# Editing an antibody Fv against a bacterial dirigent protein

The site on this bacterial dirigent protein posed a mixed chemical problem. Aromatic rings and small residues offered surface to pack against, but among them lay lysines, arginines and exposed backbone, polar groups that are costly to bury without a partner.

Target sequence: MAFGNNDLWVGGLGDGGVILADSRFVKSDGSIGWKFGWWRIVSGTLTITGRRLDAHGPPPRASVPDGYGSRGFQATGVYFPTEGCWEVTGTVGGSELTFVTFVLRT

Starting Fv: VH: EVQLVESGGVLVKPGGSLKLSCAASGFTFSDYAMSWVRQTPEKRLEWVATILSFGGATYYTDDVKGRFTVSRDNARNNLFLQMSHLRSEDTGIYYCSRLEWMTGALFWGRGTTLTVSS VL: DIQMTQSPTSLSVSVGETVTITCRISENTDGDLAWYQQKEGKSPQLLVYANKFLADGVPSRFSGSGSGTQYSLKINSLQSEDFGNYYCQHNGFYLVTFGGGTKVEIK

Predicted structure:
Amino acid sequence: MAFGNNDLWVGGLGDGGVILADSRFVKSDGSIGWKFGWWRIVSGTLTITGRRLDAHGPPPRASVPDGYGSRGFQATGVYFPTEGCWEVTGTVGGSELTFVTFVLRT
Amino acid sequence: EVQLVESGGVLVKPGGSLKLSCAASGFTFSDYAMSWVRQTPEKRLEWVATILSFGGATYYTDDVKGRFTVSRDNARNNLFLQMSHLRSEDTGIYYCSRLEWMTGALFWGRGTTLTVSS
Amino acid sequence: DIQMTQSPTSLSVSVGETVTITCRISENTDGDLAWYQQKEGKSPQLLVYANKFLADGVPSRFSGSGSGTQYSLKINSLQSEDFGNYYCQHNGFYLVTFGGGTKVEIK
């Protein structure tokens, strides 16, 4: 499922915005890692930020690896410290796209 | 049963051109990114190229940029590698591979052997 | 660019011995590490994915471990069918890197 605006799109969201992560997606630091693909209609470096919505806690980490150029597809990883309800924002230049996901351990 | 069957590897002189093919079956080809990986005579594995399932974006190792083109035909479940300006260093076994999005793991084909020699 | 250093380059061992192969990555990326076995005349086959999970059908004498920049493949009580070449692989989201390989051969 893809979600976006005139400038930026994201895929990799689960059904109904729910990520069901089994032990394969748990990283060595205990965070839950999930891959999202972004499509940049505008050119620039993608940056990713986030915050927890359902409790106080630290923001997720993000990985935006080199090799994808300044436009088009960008593979990413987002690493959530815990289960919960999370807001994620991707930004390219002055354009941004925000989504909400529920992250659950199974 | 998932299968990847490569073909087209032959003896070619330096400077020559060649197109490799890979026939895929047993899975929904259009859902997967696909890669070419080569194995040198010294048994090193070298990633060559990746083509995404959607958008058709392509990525190449530096050594082959400008000489190799990866492409796919999703209607016929085929992956291709067009090679030009071949060098002796391109000699090896070329594997078609399916790339698992979430883990990065590869499923490997049978391989096809390219020899670039006078 | 990601550099991967796999060691040792070769091992000469007897059946029943325990073997450890290591793979060091030049930087801590958040990608996953896989291990492959290649027997003579065959294509590589997946042994371990996501650092420590065995692929279907892989015997429990194989195990993967590690995190950050250092990872290991362990073969407990090596069997005669385990001789061959072993490779680690890191995937930075479609940009694939391999270790240099380890030949495991009979002593």
């Amino acid at each position: 499922m893809a979600f976006g605006n005139n400038d930026l799109w994201v895929g990799g969201l689960g059904d109904g915005g729910v990520i069901l992560a089994d032990s394969r997606f748990v990283k060595s630091d205990g965070s839950i890692g999930w891959k999202f693909g972004w499509w940049r209609i505008v050119s620039g470096t993608l940056t990713i930020t986030g915050r927890r919505l359902d409790a106080h806690g630290p923001p997720p980490r993000a990985s935006v690896p080199d090799g994808y150029g300044s436009r088009g597809f960008q593979a990413t990883g987002v690493y959530f410290p815990t289960e919960g309800c999370w807001e994620v924002t991707g930004t390219v230049g002055g354009s941004e796209l925000t989504f909400v996901t529920f992250v659950l351990r199974t | 049963e998932v299968q990847l069957v490569e073909s087209g590897g032959v003896l070619v002189k330096p400077g020559g051109s060649l197109k490799l093919s890979c026939a895929a079956s047993g899975f929904t080809f259009s859902d997967y990114a696909m890669s070419w990986v080569r194995q040198t005579p010294e048994k090193r594995l070298e990633w060559v190229a990746t083509i995404l399932s959607f958008g058709g974006a392509t990525y190449y190792t530096d050594d082959v940029k400008g000489r190799f083109t990866v492409s796919r035909d999703n209607a016929r479940n085929n992956l291709f590698l067009q090679m030009s300006h071949l060098r002796s260093e391109d000699t090896g076994i070329y594997y078609c591979s399916r790339l698992e999005w979430m883990t990065g793991a590869l499923f490997w084909g049978r391989g096809t052997t390219l020899t670039v020699s006078s | 660019d990601i550099q991967m250093t796999q060691s040792p380059t070769s091992l000469s061992v007897s059946v029943g011995e325990t073997v450890t192969i290591t793979c060091r990555i030049s930087e801590n990326t958040d990608g996953d590490l896989a291990w492959y076995q290649q027997k003579e005349g065959k294509s590589p086959q997946l042994l371990v994915y996501a650092n420590k999970f065995l692929a279907d059908g892989v015997p429990s004498r194989f195990s993967g471990s590690g995190s950050g920049t250092q990872y290991s493949l362990k073969i407990n009580s090596l069997q005669s069918e385990d001789f061959g070449n072993y490779y680690c692989q890191h995937n930075g989201f479609y940009l694939v890197t391999f270790g240099g390989g380890t030949k495991v051969e009979i002593k």

All structures and binding effects here were computed, and none was measured. Antibody residues carry HC (heavy chain) or LC (light chain) and are numbered sequentially along each chain; residues without a prefix belong to the target. Each mutant was built on the running best, initially the starting Fv.

## HC Y59Q and HC G104P

The HC Y59Q, HC G104P mutant was predicted to preserve affinity. In CDR-H2, HC Q59 traded packing on Y68 for a hydrogen bond to the G67 backbone. In CDR-H3, HC P104 packed on K35, which glycine had only grazed, and HC T103 reached F25. Gains and losses may have cancelled; neither edit was kept.

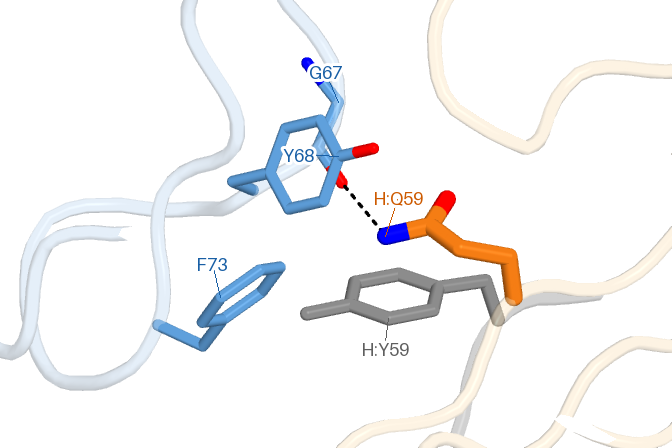
HC Y59Q near G67, Y68 and F73, with the old side chain gray, the new one orange and target residues blue. Here and below, any dashes link polar atoms that lie close in one sampled model; the text counts only contacts that most of the models share.

## LC D32S

The LC D32S mutant was predicted to associate less readily than the running best. The CDR-L1 aspartate had formed a salt bridge with K27, and with serine the model gave no reliable pose. The charge probably mattered, and aspartate stayed.

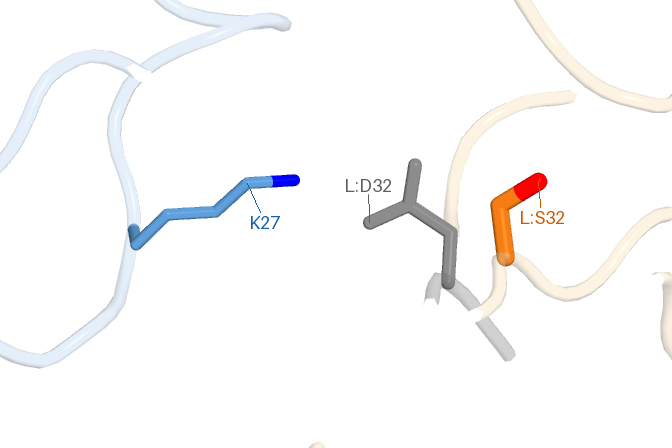
LC D32S beside K27.

## HC W101F and LC F93Y

Together, HC W101F and LC F93Y strengthened the predicted association. HC F101 kept tryptophan's backbone hydrogen bond to K35 and its packing on K35 and A75, but lost F36 and F73. In CDR-L3, LC Y93 still lay against K35, P65 and A75 through G77, and added a hydrogen bond to Y79. Both edits were carried forward, though this mutant could not apportion the credit.

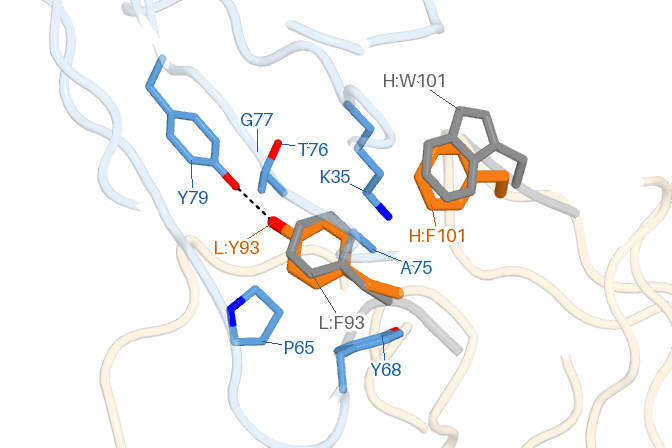
HC W101F and LC F93Y among K35, P65, A75 and Y79.

## LC D30Y

LC D30Y was predicted to lower affinity. Aspartate had paired with R61 and packed on Y79; tyrosine packed on both but could form no salt bridge. A ring was apparently a poor substitute for the charge, and was dropped.

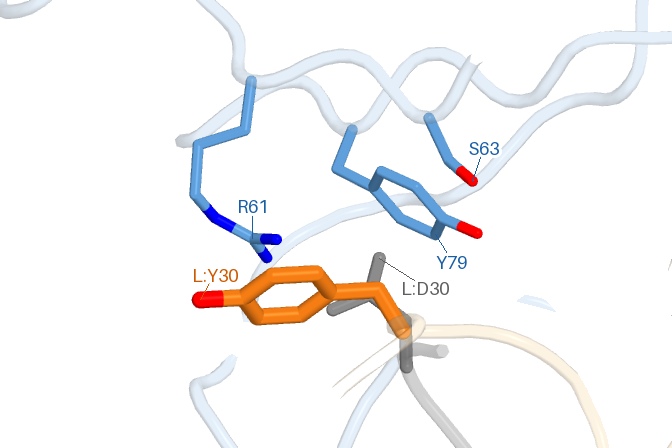
LC D30Y near R61, S63 and Y79.

## HC M102Q

The HC M102Q mutant was expected to associate more readily than the running best. Glutamine retained methionine's packing on F25, W34 and K35, and its side chain hydrogen-bonded to the K35 backbone. Similar reach with a polar tip plausibly suited this strand, although HC F101 lost touch with A75. The edit was kept.

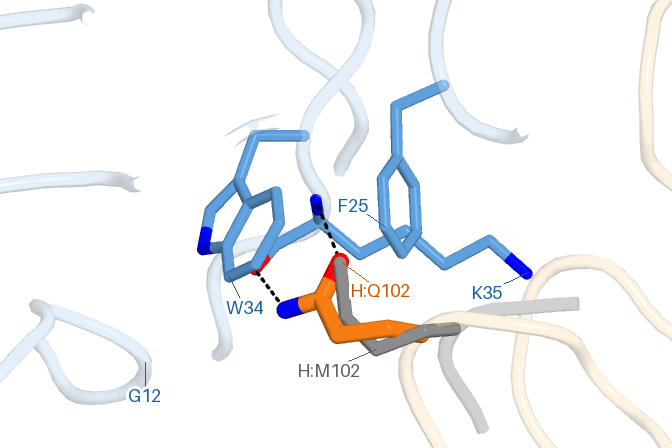
HC M102Q against F25, W34 and K35.

## LC F53E

Relative to the running best, LC F53E left the predicted association about the same. The CDR-L2 phenylalanine had rested on helical S23 and R24. Glutamate still packed on R24 and hydrogen-bonded to S23, whose backbone also engaged LC K52. Polar contacts seemed to replace the ring without profit, so phenylalanine remained.

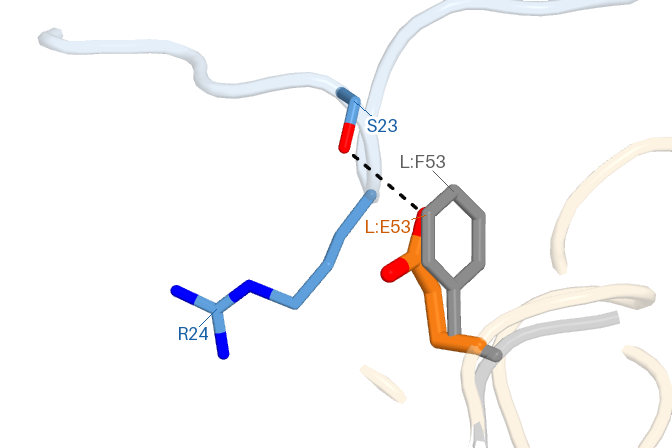
LC F53E beside S23 and R24.

## HC Q102L

HC Q102L was predicted to lower affinity sharply, and was discarded. No dependable pose replaced glutamine's contacts with F25, W34 and K35. Leucine cannot make the side-chain hydrogen bond, but neither could the earlier methionine, so its branched shape may also have been at fault.

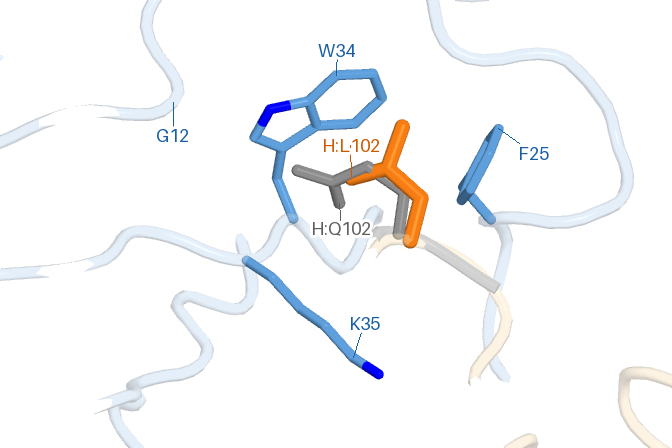
HC Q102L near F25, W34 and K35.

## HC Q102V and HC T103Y

The HC Q102V, HC T103Y mutant was predicted to associate far less readily than the running best. Both original residues had packed on F25, and neither replacement could be placed with confidence. Valine lacks glutamine's reach and amide, while tyrosine adds bulk; either could have been responsible. Both were dropped.

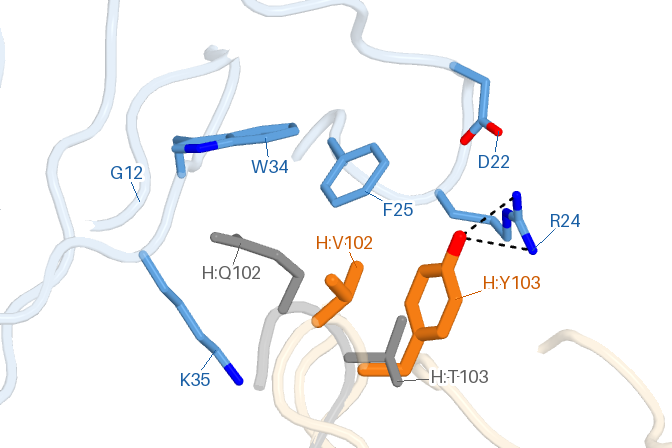
HC Q102V and HC T103Y near R24, F25, W34 and K35.

## LC D32Y

LC D32Y weakened the predicted association and was set aside. Aspartate, now paired with K35, gave way to a tyrosine that hydrogen-bonded to K27. LC Y93 swapped a hydrogen bond with Y68 for one to the G77 backbone, and LC L95 left G67. As with serine, a neutral hydroxyl seemed unable to replace a carboxylate between lysines.

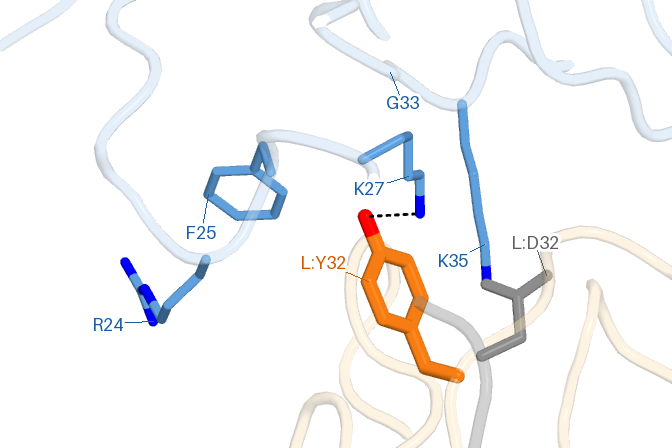
LC D32Y near K27 and K35.

## HC Q102I and LC L95I

Combining HC Q102I with LC L95I was predicted to reduce affinity severely. With no trustworthy pose, neither glutamine's hydrogen bond nor the packing of LC L95 on G67 and Y68 could be followed. The result fitted a dislike of branching at HC 102, but the LC edit may have contributed. Neither was retained.

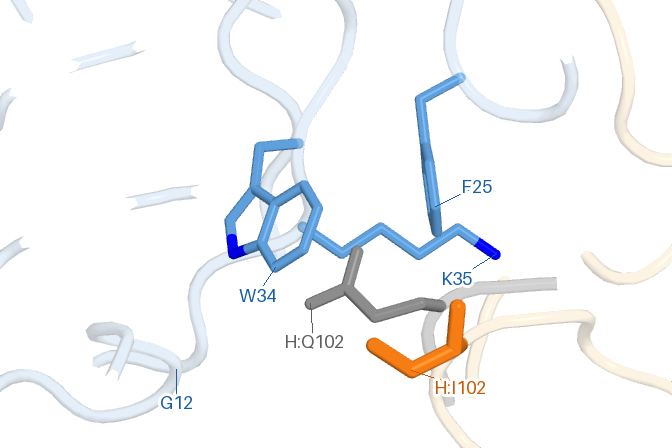
HC Q102I near F25, W34 and K35.

## LC G92N and LC Y93F

The LC G92N, LC Y93F mutant was expected to associate about as readily as the running best. Where glycine had made no lasting contact, asparagine packed on P65 and hydrogen-bonded to the D66 backbone. LC F93 kept its packing but lost hydrogen bonds to Y79 and Y68, while the LC N92 and LC Y94 backbones picked up Y68. The rearrangement brought no evident gain and was not kept.

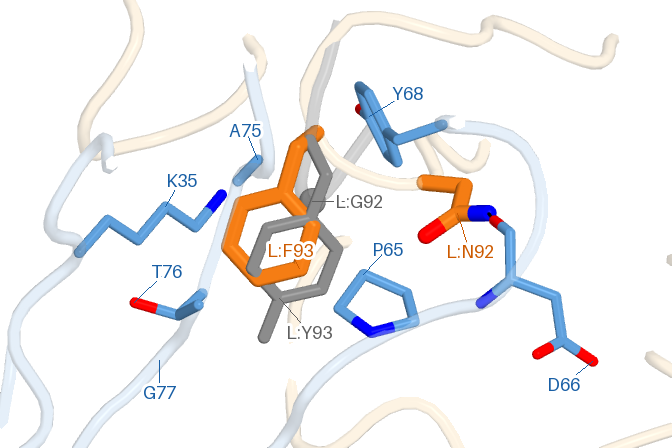
LC G92N and LC Y93F near P65, D66 and Y68.

## HC L52K

Relative to the running best, HC L52K greatly weakened the predicted association. Lysine packed on F73 as leucine had, but HC F101 lost a regained contact with F36, and LC Y93 gave up hydrogen bonds to Y68 and Y79. New ones, from LC Y93 to G77 and LC Y94 to Y68, did not compensate. An unpaired charge was probably costly here, and leucine stayed.

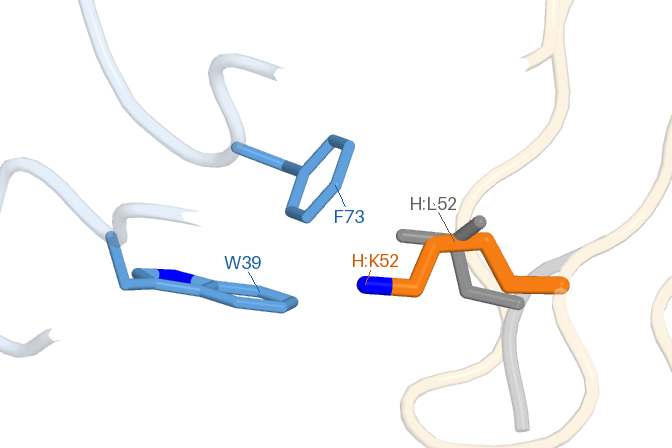
HC L52K beside W39 and F73.

## HC F101R and LC L95S

HC F101R with LC L95S was predicted to lower affinity steeply. Arginine still packed on K35 but lost F36 and the backbone hydrogen bond; serine no longer held G67 or Y68. LC Y94 settled on Y68, while LC Y93 lost Y68, T76 and G77. Like charges meeting at K35, lost hydrophobic packing, or both could explain this, and the pair was dropped.

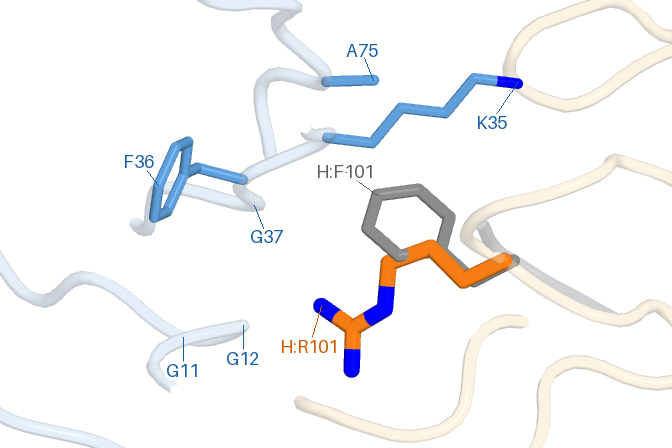
HC F101R near K35, F36 and A75.

## HC L52R and LC Y94T

The HC L52R, LC Y94T mutant was predicted to associate less readily than the running best. Arginine retained leucine's contact with F73, but threonine gave up tyrosine's packing there for a hydrogen bond to Y68, and LC L95 lost G67. F73 may prefer uncharged, bulky neighbours, though the edits were not separated. Neither was kept.

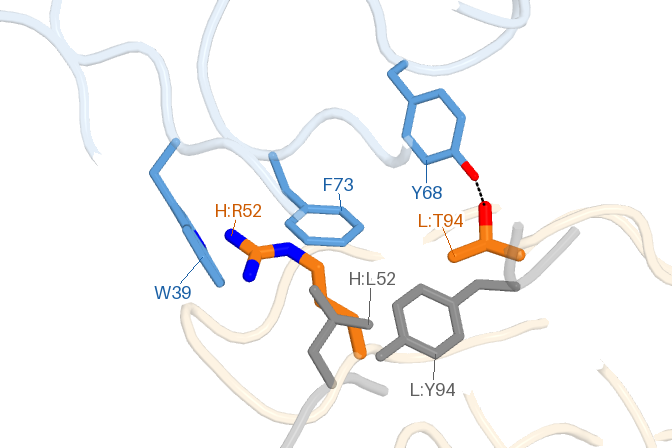
HC L52R and LC Y94T around W39, Y68 and F73.

## LC G31D

LC G31D greatly strengthened the predicted association and was carried forward. Glycine had only brushed K27; aspartate packed on it and hydrogen-bonded to both the side chain and backbone of S28. The LC D30 backbone also engaged K27, and the Y68 hydrogen bond passed from LC Y93 to LC Y94. The carboxylate probably secured this target loop in an already positive neighbourhood.

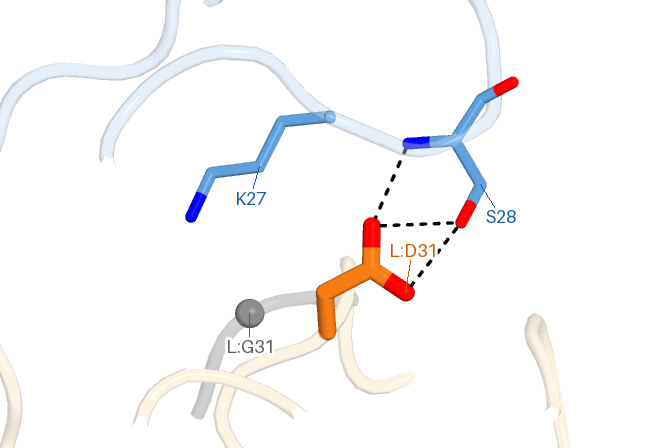
LC G31D beside K27 and S28.

## LC Y93F

LC Y93F alone was predicted to preserve affinity. Phenylalanine lost the Y79 hydrogen bond but kept all the packing, suggesting that the ring mattered more than its hydroxyl. That hinted at HC W101F as the source of the earlier paired gain, although the background had since changed. Tyrosine was retained.

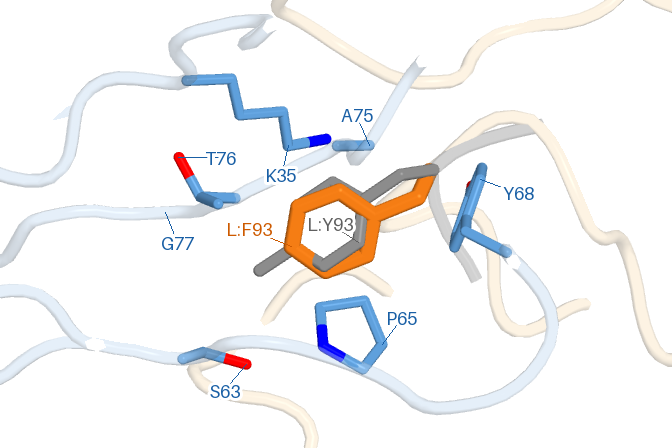
LC Y93F among K35, P65, A75, T76 and G77.

## What the target wants from a binder

The best design carried HC W101F, HC M102Q, LC G31D and LC F93Y. Its interface was modelled confidently, and its predicted binding was far better than that of the starting Fv.

Final Fv: VH: EVQLVESGGVLVKPGGSLKLSCAASGFTFSDYAMSWVRQTPEKRLEWVATILSFGGATYYTDDVKGRFTVSRDNARNNLFLQMSHLRSEDTGIYYCSRLEFQTGALFWGRGTTLTVSS VL: DIQMTQSPTSLSVSVGETVTITCRISENTDDDLAWYQQKEGKSPQLLVYANKFLADGVPSRFSGSGSGTQYSLKINSLQSEDFGNYYCQHNGYYLVTFGGGTKVEIK

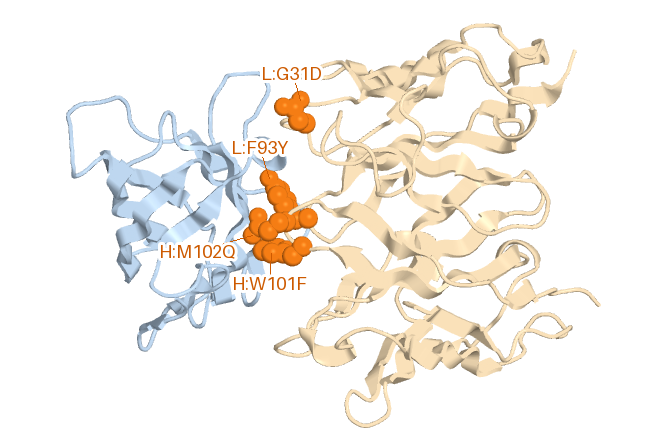
The final complex, with the target pale blue, the Fv pale orange and side chains that differ from the start as orange spheres.

The predictions favored an acidic CDR-L1: LC D30 paired with R61, LC D31 bonded to S28, and LC D32 paired with K27 and K35. They favored glutamine at HC 102, able to lie along F25 and W34 while bonding to the K35 backbone. Rings at HC 101 and LC 93 flanked K35, with phenylalanine and tyrosine comparable at the latter. HC L52, LC Y94 and LC L95 supplied hydrophobic cover for F73 and Y68, whereas LC 53 tolerated either a ring or an acid.

The predictions argued against neutral replacements at LC 30 or LC 32, branched hydrophobic residues at HC 102, and positive charge at HC 52 or, less certainly, HC 101. An added hydrogen bond did not reliably help; the clearest predicted gains came where one was made while existing packing largely survived.